Engineer: The target is a Uma2 family endonuclease from Methylobacter: MTKTANKQASYQDIIDLPENMVGEIINGRLEMRPKSATRYALASSSLGAELISSFQEDQDGAGGWWIIDEPVCHLDSHVLVPDLVGWRRQRMPALPKTACFKTPPGWVCEILSPTTTRIDRIVKMPIYAELGINYLWLIDPVLRTLEAYELHDGRWLLTGAHADNESIAIAPFAEHTFSLTDLWE

The starting minibinder is: ELSREERERKLPKGKFKFLFRLYQEIFRNGDEEVFEKVSSRAKEIKREARDFYLRGGDPEEMAREILRRFR

Computed backbone of the complex, before any changes:
């Protein structure tokens, strides 16, 4: 009996999801998660507002960042939708016209929740390393923690562990100090 | 006060600031029932927030409407 090839998930499968779901294609398979609860949306929007204010609009063409929430990233065979993503403007001088991001980012941030933390830590972190992403932050709004990782020789080095209302200045955004307070309150 | 065209040019930054103030107000004044309803309609709320921002709306005003809607 001849075995037929499994159908690989497509971007249309993501488009067809219910409104309250976020879809990704990871290793050819559709992965789904519910949209962020209010607690996680507060952390995400707060961080995005902070980073954009300091790093996106004050840089000339030699520096600066694009900071995007939930971009659809088509990288290798994956379709990834991290909670927040940063590209140095030097690496990506213009935003894509279709909002289909094919340039590997320099920074990725995942806001952990009970339904997503296993995929983020076990599946997506190794994929981000294989993609050569230099900086990764993991934020847990329940524990009120931030873990900062930097990619070294294909492995994640923990470079910072912060909590509660600490003021931080950590790579790749070390030039501006800001408080974690607004992420949780 | 910024015009609609100016808000469209600043949309990425304006969006984050609007959403932060919106969710902060909801989080401070809501309860777990409101939080669950907001999460189940997250895409709808993000679309509504974008439109309200572009019209010059106040994120705290939108938050109060959401709190009333979901009580």
């Amino acid at each position: 009996m001849t075995k037929t090839a499994n159908k690989q998930a497509s971007y249309q499968d993501i488009i067809d999801l219910p409104e309250n779901m976020v879809g990704e294609i990871i290793n050819g398979r559709l992965e789904m998660r519910p949209k962020s609860a209010t607690r996680y949306a507060l952390a995400s929007s707060s961080l995005g507002a902070e980073l954009i204010s300091s790093f996106q609009e004050d840089q000339d063409g030699a520096g600066g960042w694009w900071i995007i929430d939930e971009p659809v990233c088509h990288l290798d065979s994956h379709v990834l939708v991290p909670d927040l993503v940063g590209w140095r403007r030097q690496r990506m001088p213009a935003l894509p016209k279709t909002a289909c991001f094919k340039t590997p980012p320099g920074w990725v941030c995942e806001i952990l929740s009970p339904t997503t933390t296993r995929i983020d830590r076990i599946v997506k972190m190794p994929i981000y390393a294989e993609l050569g992403i230099n900086y990764l932050w993991l934020i847990d709004p329940v524990l009120r923690t931030l873990e900062a990782y930097e990619l070294h020789d294909g492995r994640w080095l923990l470079t910072g562990a912060h909590a509660d209302n600490e003021s931080i200045a950590i790579a790749p955004f070390a030039e501006h100090t800001f408080s974690l307070t607004d992420l949780w309150e | 006060e910024l015009s609609r065209e100016e808000r469209e040019r600043k949309l990425p930054k304006g969006k984050f600031k609007f959403l932060f103030r919106l969710y902060q107000e909801i989080f401070r004044n809501g309860d777990e029932e409101v939080f669950e309803k907001v999460s189940s309609r997250a895409k709808e709320i993000k679309r509504e927030a974008r439109d309200f921002y572009l019209r010059g709306g106040d994120p705290e005003e939108m938050a109060r409407e959401i709190l009333r809607r979901f009580r």

Analyst: Every structure and binding outcome here is a computer prediction, not a measurement.

Engineer: The first round is binder Phe20→Ile. The helix 1 phenylalanine rests on target Leu42, Ser45, Ser46 and Asp182. Is the variant worth pursuing for binding?

Analyst: No, it's predicted to bind far worse, with no reliable pose. Isoleucine may fit this patch poorly despite being hydrophobic. The starting design stays the parent.

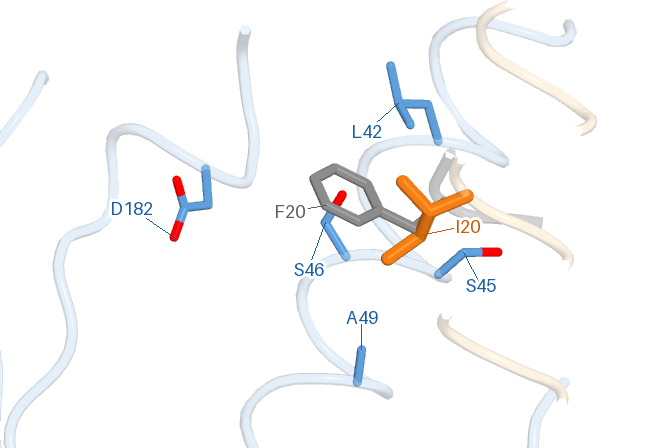
Binder Phe20→Ile near target Leu42, Ser45 and Ser46, with the old side chain gray, the new orange and target residues blue. Each close-up shows one of several predicted models, with close polar atoms joined by dashes; only those that persist from model to model count as bonds in the text.

Engineer: Next come binder Leu19→Tyr in helix 1 and Val38→Leu in helix 2. The originals graze target Ser45 and Thr38, respectively. Does this make a better binder?

Analyst: No, a much worse one in the prediction, and its placement is uncertain. Larger side chains might crowd the interface or the binder's own core, but neither mutation can be singled out.

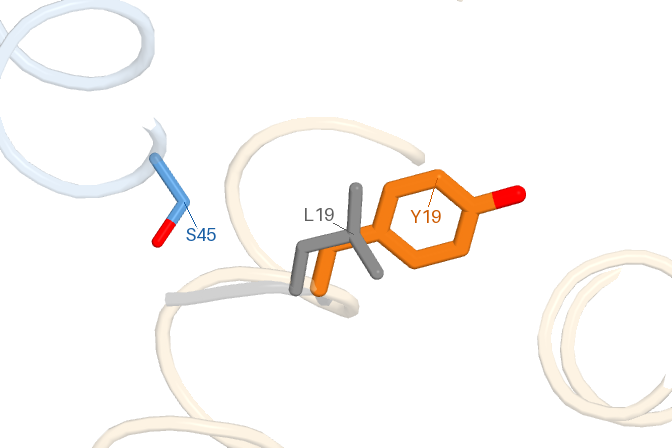
Binder Leu19→Tyr beside target Ser45.

Engineer: Binder Ser39, in helix 2, sits against target Ala37. What verdict would you give Ser39→Met?

Analyst: Unfavourable; predicted binding drops sharply, and no convincing complex emerges. There may be too little room for a long side chain against this target loop.

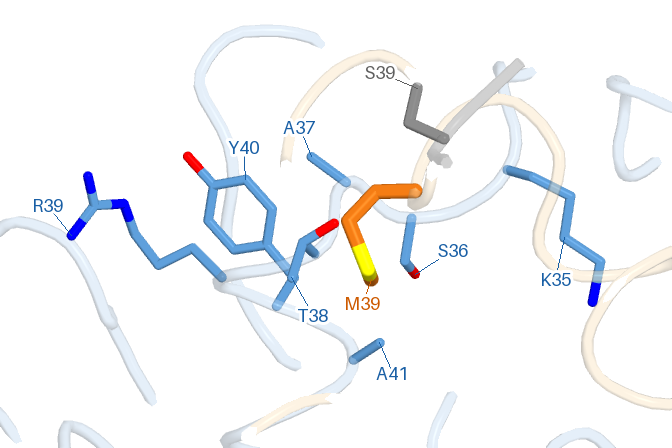
Binder Ser39→Met with target Lys35 through Ala41.

Engineer: Take binder Phe16→Tyr with Phe35→Trp. Phe16, in helix 1, nestles among target Gly48, Ala49, Ile52, Ile67, Ile68, Asp69 and Leu84. Phe35, in helix 2, touches target Thr38. Tell me if the pair compromises binding.

Analyst: Yes, severely, by the prediction, leaving no trustworthy pose. A hydroxyl could be costly in that largely nonpolar pocket, or tryptophan could be too bulky. This round can't separate them.

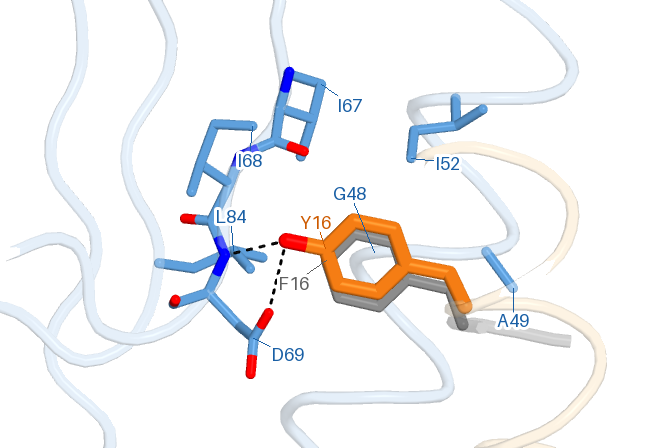
Binder Phe16→Tyr among target Gly48, Ile52, Ile67 and Asp69.

Engineer: What about binder Phe16→Leu in that same pocket, with Ser39→Asn next to target Ala37? Is that worth pursuing?

Analyst: No, it's expected to bind worse. Leucine keeps target Gly48, Ile52, Ile67 and Asp69 but loses Ala49, Ile68 and Leu84. The asparagine adds target Lys35, and binder Lys17 hydrogen-bonds to target Ser53. An underfilled pocket is plausible, though both mutations could contribute.

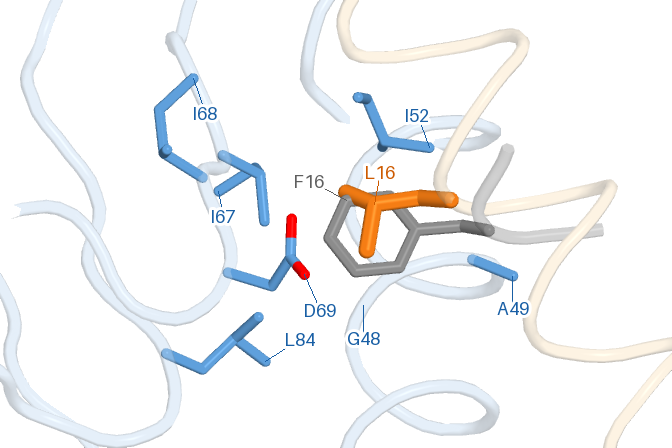
Binder Phe16→Leu among target Ala49, Ile52, Ile68 and Leu84.

Engineer: Now binder Gln24→Val and Phe35→Tyr. Gln24, in helix 1, hydrogen-bonds to the backbone of target Glu185, and Phe35 leans on target Thr38. Is this a better binder?

Analyst: No, it's modelled as far worse, without a dependable pose. Valine's side chain can't make that hydrogen bond and suits helices poorly, but the tyrosine may matter too.

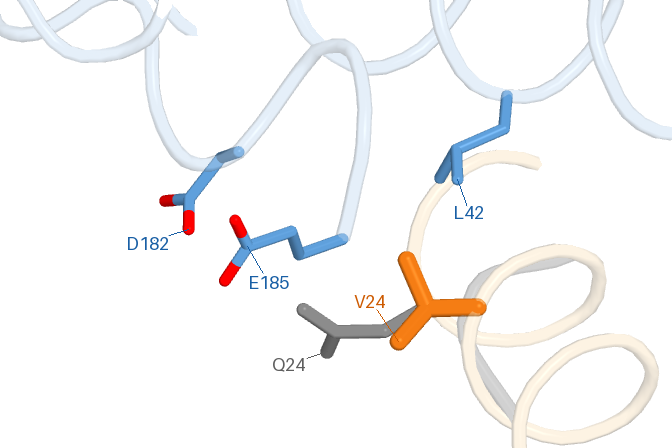
Binder Gln24→Val near target Leu42, Asp182 and Glu185.

Engineer: Binder Pro12, in helix 1, only brushes target Ile52 and Gln56, while Phe35 contacts target Thr38. What's your verdict on Pro12→Trp with Phe35→Asn?

Analyst: Favourable; predicted binding rises greatly, and this becomes the parent. Trp12 lies against target Gln56 and Trp66. Asn35 hydrogen-bonds to target Thr38, which binder Ile26 now also touches, while binder Lys13 leaves target Ile52. Replacing proline may steady the helix and add packing surface, but the pair shares the credit here.

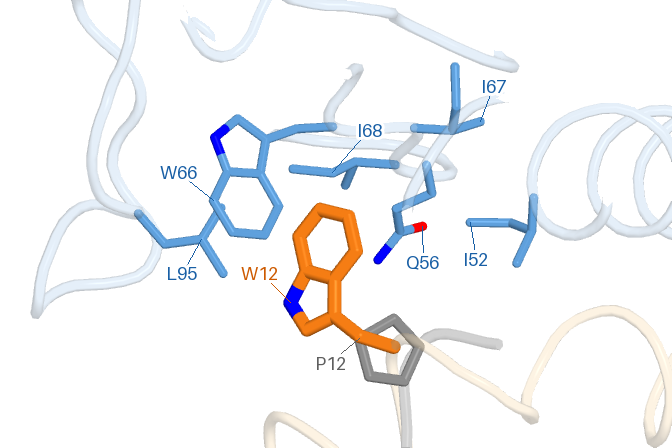
Binder Pro12→Trp near target Gln56, Trp66 and Ile68.

Engineer: On that parent, take Ile26→Asn and Arg28→Met in helix 1. Ile26 touches target Thr38, and Arg28 hydrogen-bonds to the backbone of target Glu185. Tell me if they compromise binding.

Analyst: Yes, predicted binding suffers badly, and the pose is unresolved. One mutation gives up a nonpolar contact and the other a hydrogen-bond donor, so either could be responsible.

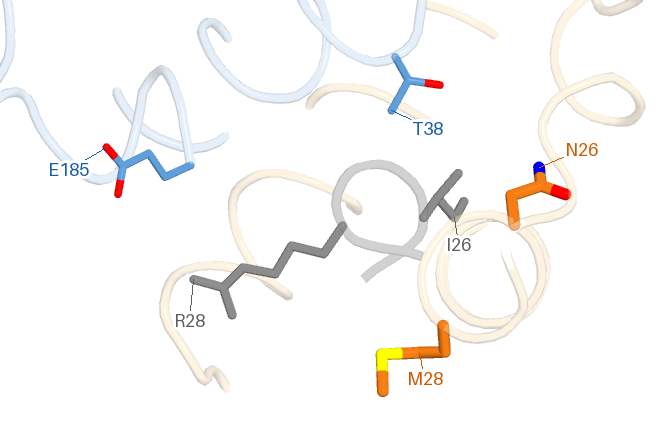
Binder Arg28→Met and Ile26→Asn with target Glu185 and Thr38.

Engineer: Binder Arg4, in helix 1, skims target Lys97. Binder Lys46, in helix 2, forms salt bridges with target Asp69 and Glu70. Is Arg4→Gln with Lys46→Ala worth pursuing?

Analyst: No, it's computed to bind far worse, with no credible placement. Losing the positive charge beside that acidic pair is a reasonable suspect, though the other mutation isn't ruled out.

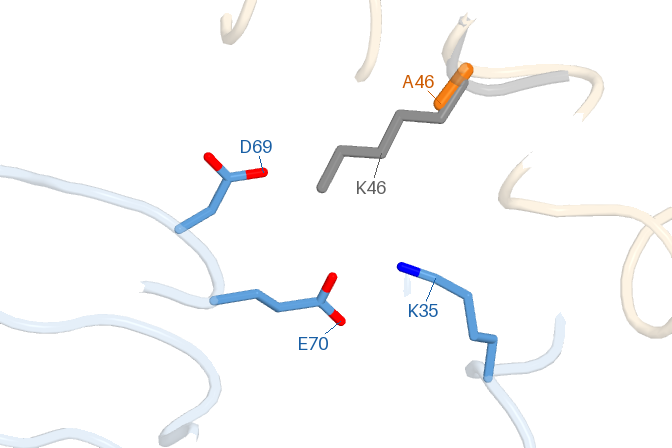
Binder Lys46→Ala near target Lys35, Asp69 and Glu70.

Engineer: Does Arg28→Lys alone, at the hydrogen bond to target Glu185's backbone, make this a better binder?

Analyst: No, a far worse one, as predicted. Lysine finds no lasting target contact. Binder Trp12 loses target Gln56 and Trp66, while binder Glu8 picks up target Trp66 and binder Arg9 meets target Gln56 and Glu57. Charge alone seems insufficient; arginine's reach and hydrogen-bonding geometry probably matter.

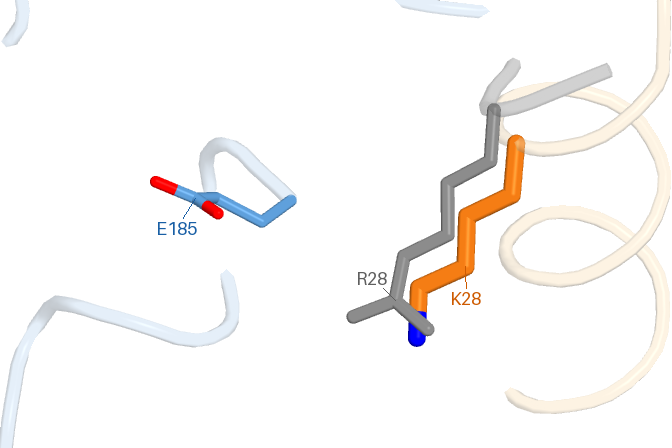
Binder Arg28→Lys beside target Glu185.

Engineer: The parent's Asn35 hydrogen-bonds to target Thr38. What verdict would you give Asn35→Phe, which restores the starting residue?

Analyst: Favourable; predicted binding goes up, making this the parent. The ring covers target Ser36, Ala37, Thr38 and Ala41, which is apparently worth more than the hydrogen bond. Elsewhere, binder Arg4 hydrogen-bonds to target Leu95's backbone, and binder Glu5 meets target Trp66 and forms a salt bridge with target Arg89. Binder Trp12 leaves target Gln56 and Trp66, and binder Ala42 leaves target Lys35. With Phe35 back, the gain over the start belongs to Pro12→Trp.

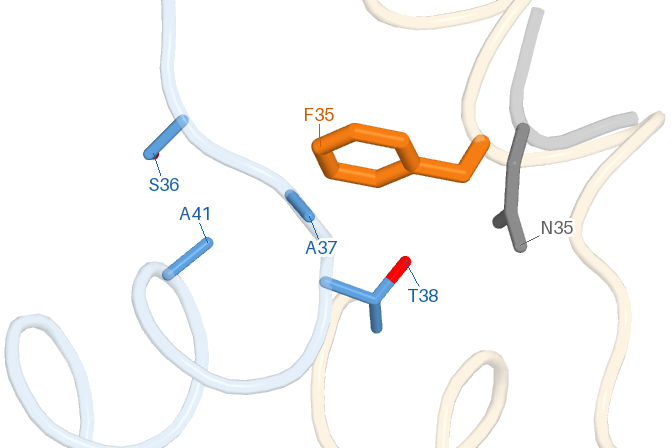
Binder Asn35→Phe with target Ser36, Ala37, Thr38 and Ala41.

Engineer: Next are binder Glu5→Met and Phe27→Thr, both in helix 1. Glu5 has those contacts with target Trp66 and Arg89, and Phe27 lies across target Thr38, Arg39 and Leu42. Tell me if this compromises binding.

Analyst: Yes, heavily in the prediction, which settles on no clear pose. Removing a salt bridge and a broad aromatic contact could each hurt, and their effects can't be separated.

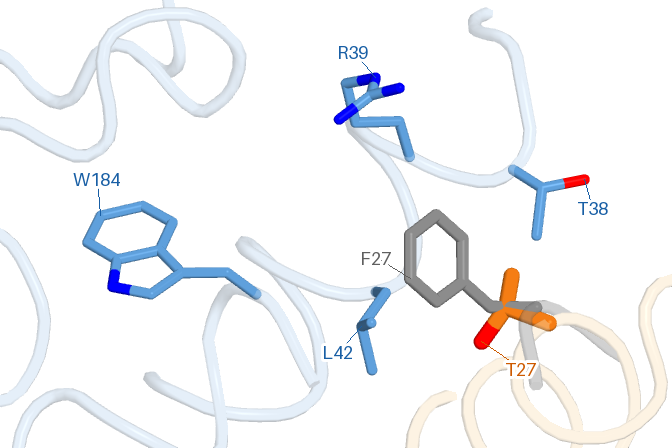
Binder Phe27→Thr near target Thr38, Arg39, Leu42 and Trp184.

Engineer: Binder Phe16 still occupies the pocket around target Ile52, Ile67 and Leu84. Is Phe16→Tyr worth pursuing on its own?

Analyst: No, it's predicted to bind far worse. Tyrosine keeps most of the packing and hydrogen-bonds to target Asp69 and the backbones of target Ile67 and Asp69. However, binder Arg4, Glu5 and Arg9 lose contacts with target Leu95, Trp66 and Glu57, respectively. Accommodating the hydroxyl may shift the helix, costing more than the new bonds repay.

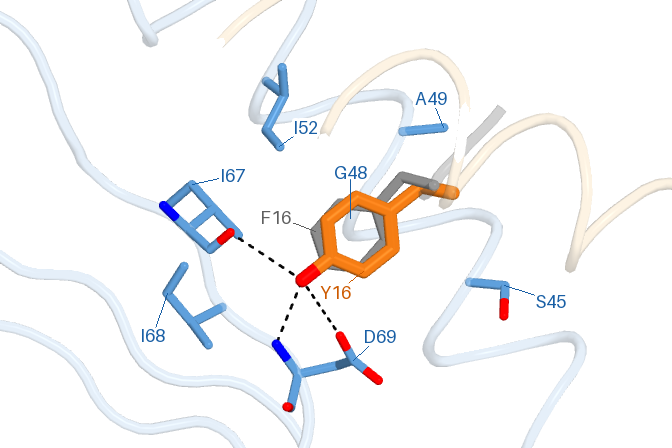
Binder Phe16→Tyr among target Ile52, Ile67, Ile68 and Asp69.

Engineer: Binder Tyr23, in helix 1, rests on target Ala41 and Leu42. Does Tyr23→Arg make a better binder?

Analyst: No, predicted binding is much poorer, with no believable pose. That nonpolar stretch of target helix probably suits a flat ring better than a flexible, charged chain.

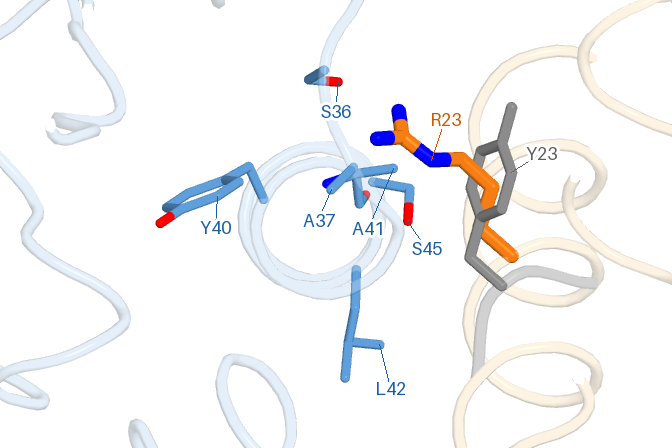
Binder Tyr23→Arg near target Ala41, Leu42 and Ser45.

Engineer: In this parent, binder Phe20 touches target Leu42, Ser45, Ser46, Ala49 and Asp182. What's the verdict on Phe20→Thr?

Analyst: Neutral; predicted binding is about flat, and the parent stays. Threonine hydrogen-bonds to target Ser45's backbone and touches target Ser46, while binder Phe16 and Tyr23 gain contact with target Ser45. These may offset the lost ring. Isoleucine can't offer that bond, but it was in a different parent, so the comparison is loose.

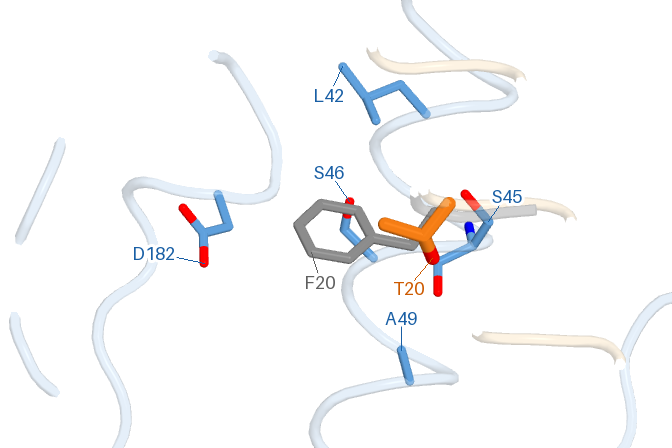
Binder Phe20→Thr near target Leu42, Ser45 and Ser46.

Engineer: Consider binder Glu8→Asp with Tyr23→Val. Glu8, in helix 1, lies against target Trp66 and Leu95, and Tyr23 against target Ala41 and Leu42. Tell me if they compromise binding.

Analyst: Yes, expected binding falls steeply, and the binder has no well-defined position. Both side chains get shorter and may no longer reach their partners, though neither change is isolated.

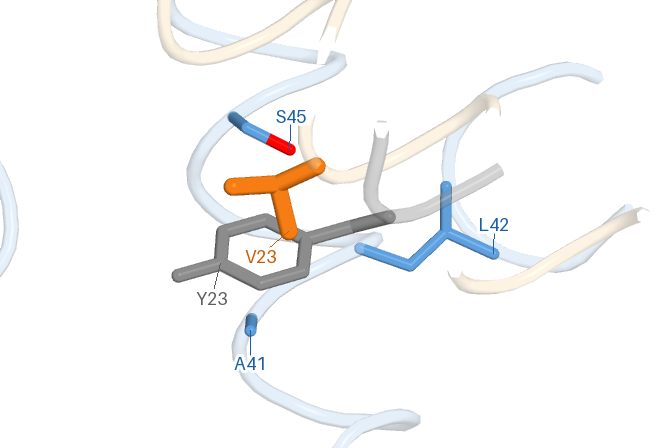
Binder Tyr23→Val near target Ala41, Leu42 and Ser45.

Engineer: Binder Leu19 lightly touches target Ser45 and Asp69, and Phe35 spans target Ser36, Ala37, Thr38 and Ala41. Is Leu19→Ala with Phe35→Leu worth pursuing?

Analyst: No, it's modelled to bind worse. Ala19 still grazes target Ser45, but Leu35 keeps only target Thr38. Binder Arg4 and Glu5 lose their partners, while binder Trp12 regains target Gln56 and Trp66 and binder Phe20's backbone hydrogen-bonds to target Ser45. Reduced coverage at position 35 may explain the drop, although alanine could contribute.

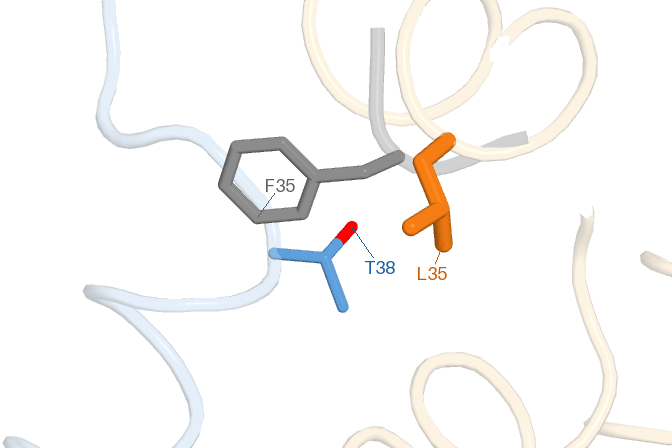
Binder Phe35→Leu beside target Thr38.

Engineer: Which design is best overall?

Analyst: The parent produced by Asn35→Phe, which differs from the start only by Pro12→Trp. It's predicted to bind far better, with a confidently modelled interface: ELSREERERKLWKGKFKFLFRLYQEIFRNGDEEVFEKVSSRAKEIKREARDFYLRGGDPEEMAREILRRFR

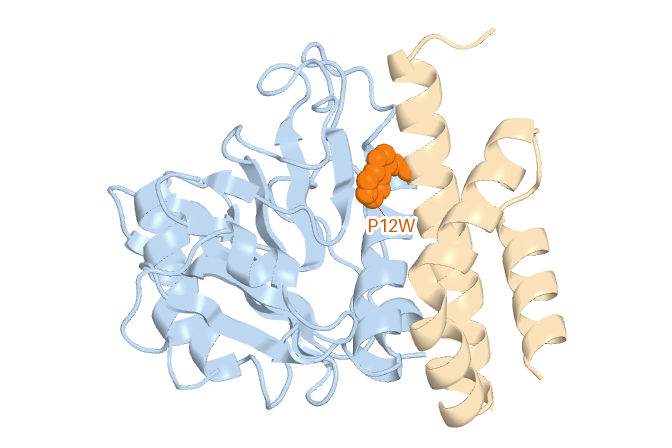
The final complex, with the target pale blue, the binder pale orange and the side chain differing from the start as orange spheres.

Engineer: What does this target want from a binder?

Analyst: The predictions favor a row of aromatic side chains along binder helix 1: Trp12 against target Ile68, Phe16 in the pocket around target Ile52 and Leu84, Tyr23 on target Ala41 and Leu42, and Phe27 on target Thr38, Arg39 and Leu42. In helix 2, they favor Phe35 across target Ser36 to Thr38 and Ala41, with a small residue at 39. Binder position 20 takes phenylalanine or threonine about equally well.

Polar contacts flank that core. Binder Arg28 reaches target Glu185's backbone, while binder Glu5, Arg9 and Lys15 pair with target Arg89, Glu57 and Asp69, respectively. Support for binder Glu5 and Phe27 comes from contacts and a paired mutation, and for Arg9 and Lys15 from contacts alone.

In the binder, the predictions argue against proline at 12, tyrosine at 16, isoleucine at 20, arginine at 23, lysine at 28 and methionine at 39. Asparagine at 35 also trails phenylalanine, suggesting that an added hydrogen bond doesn't reliably replace a well-fitted ring.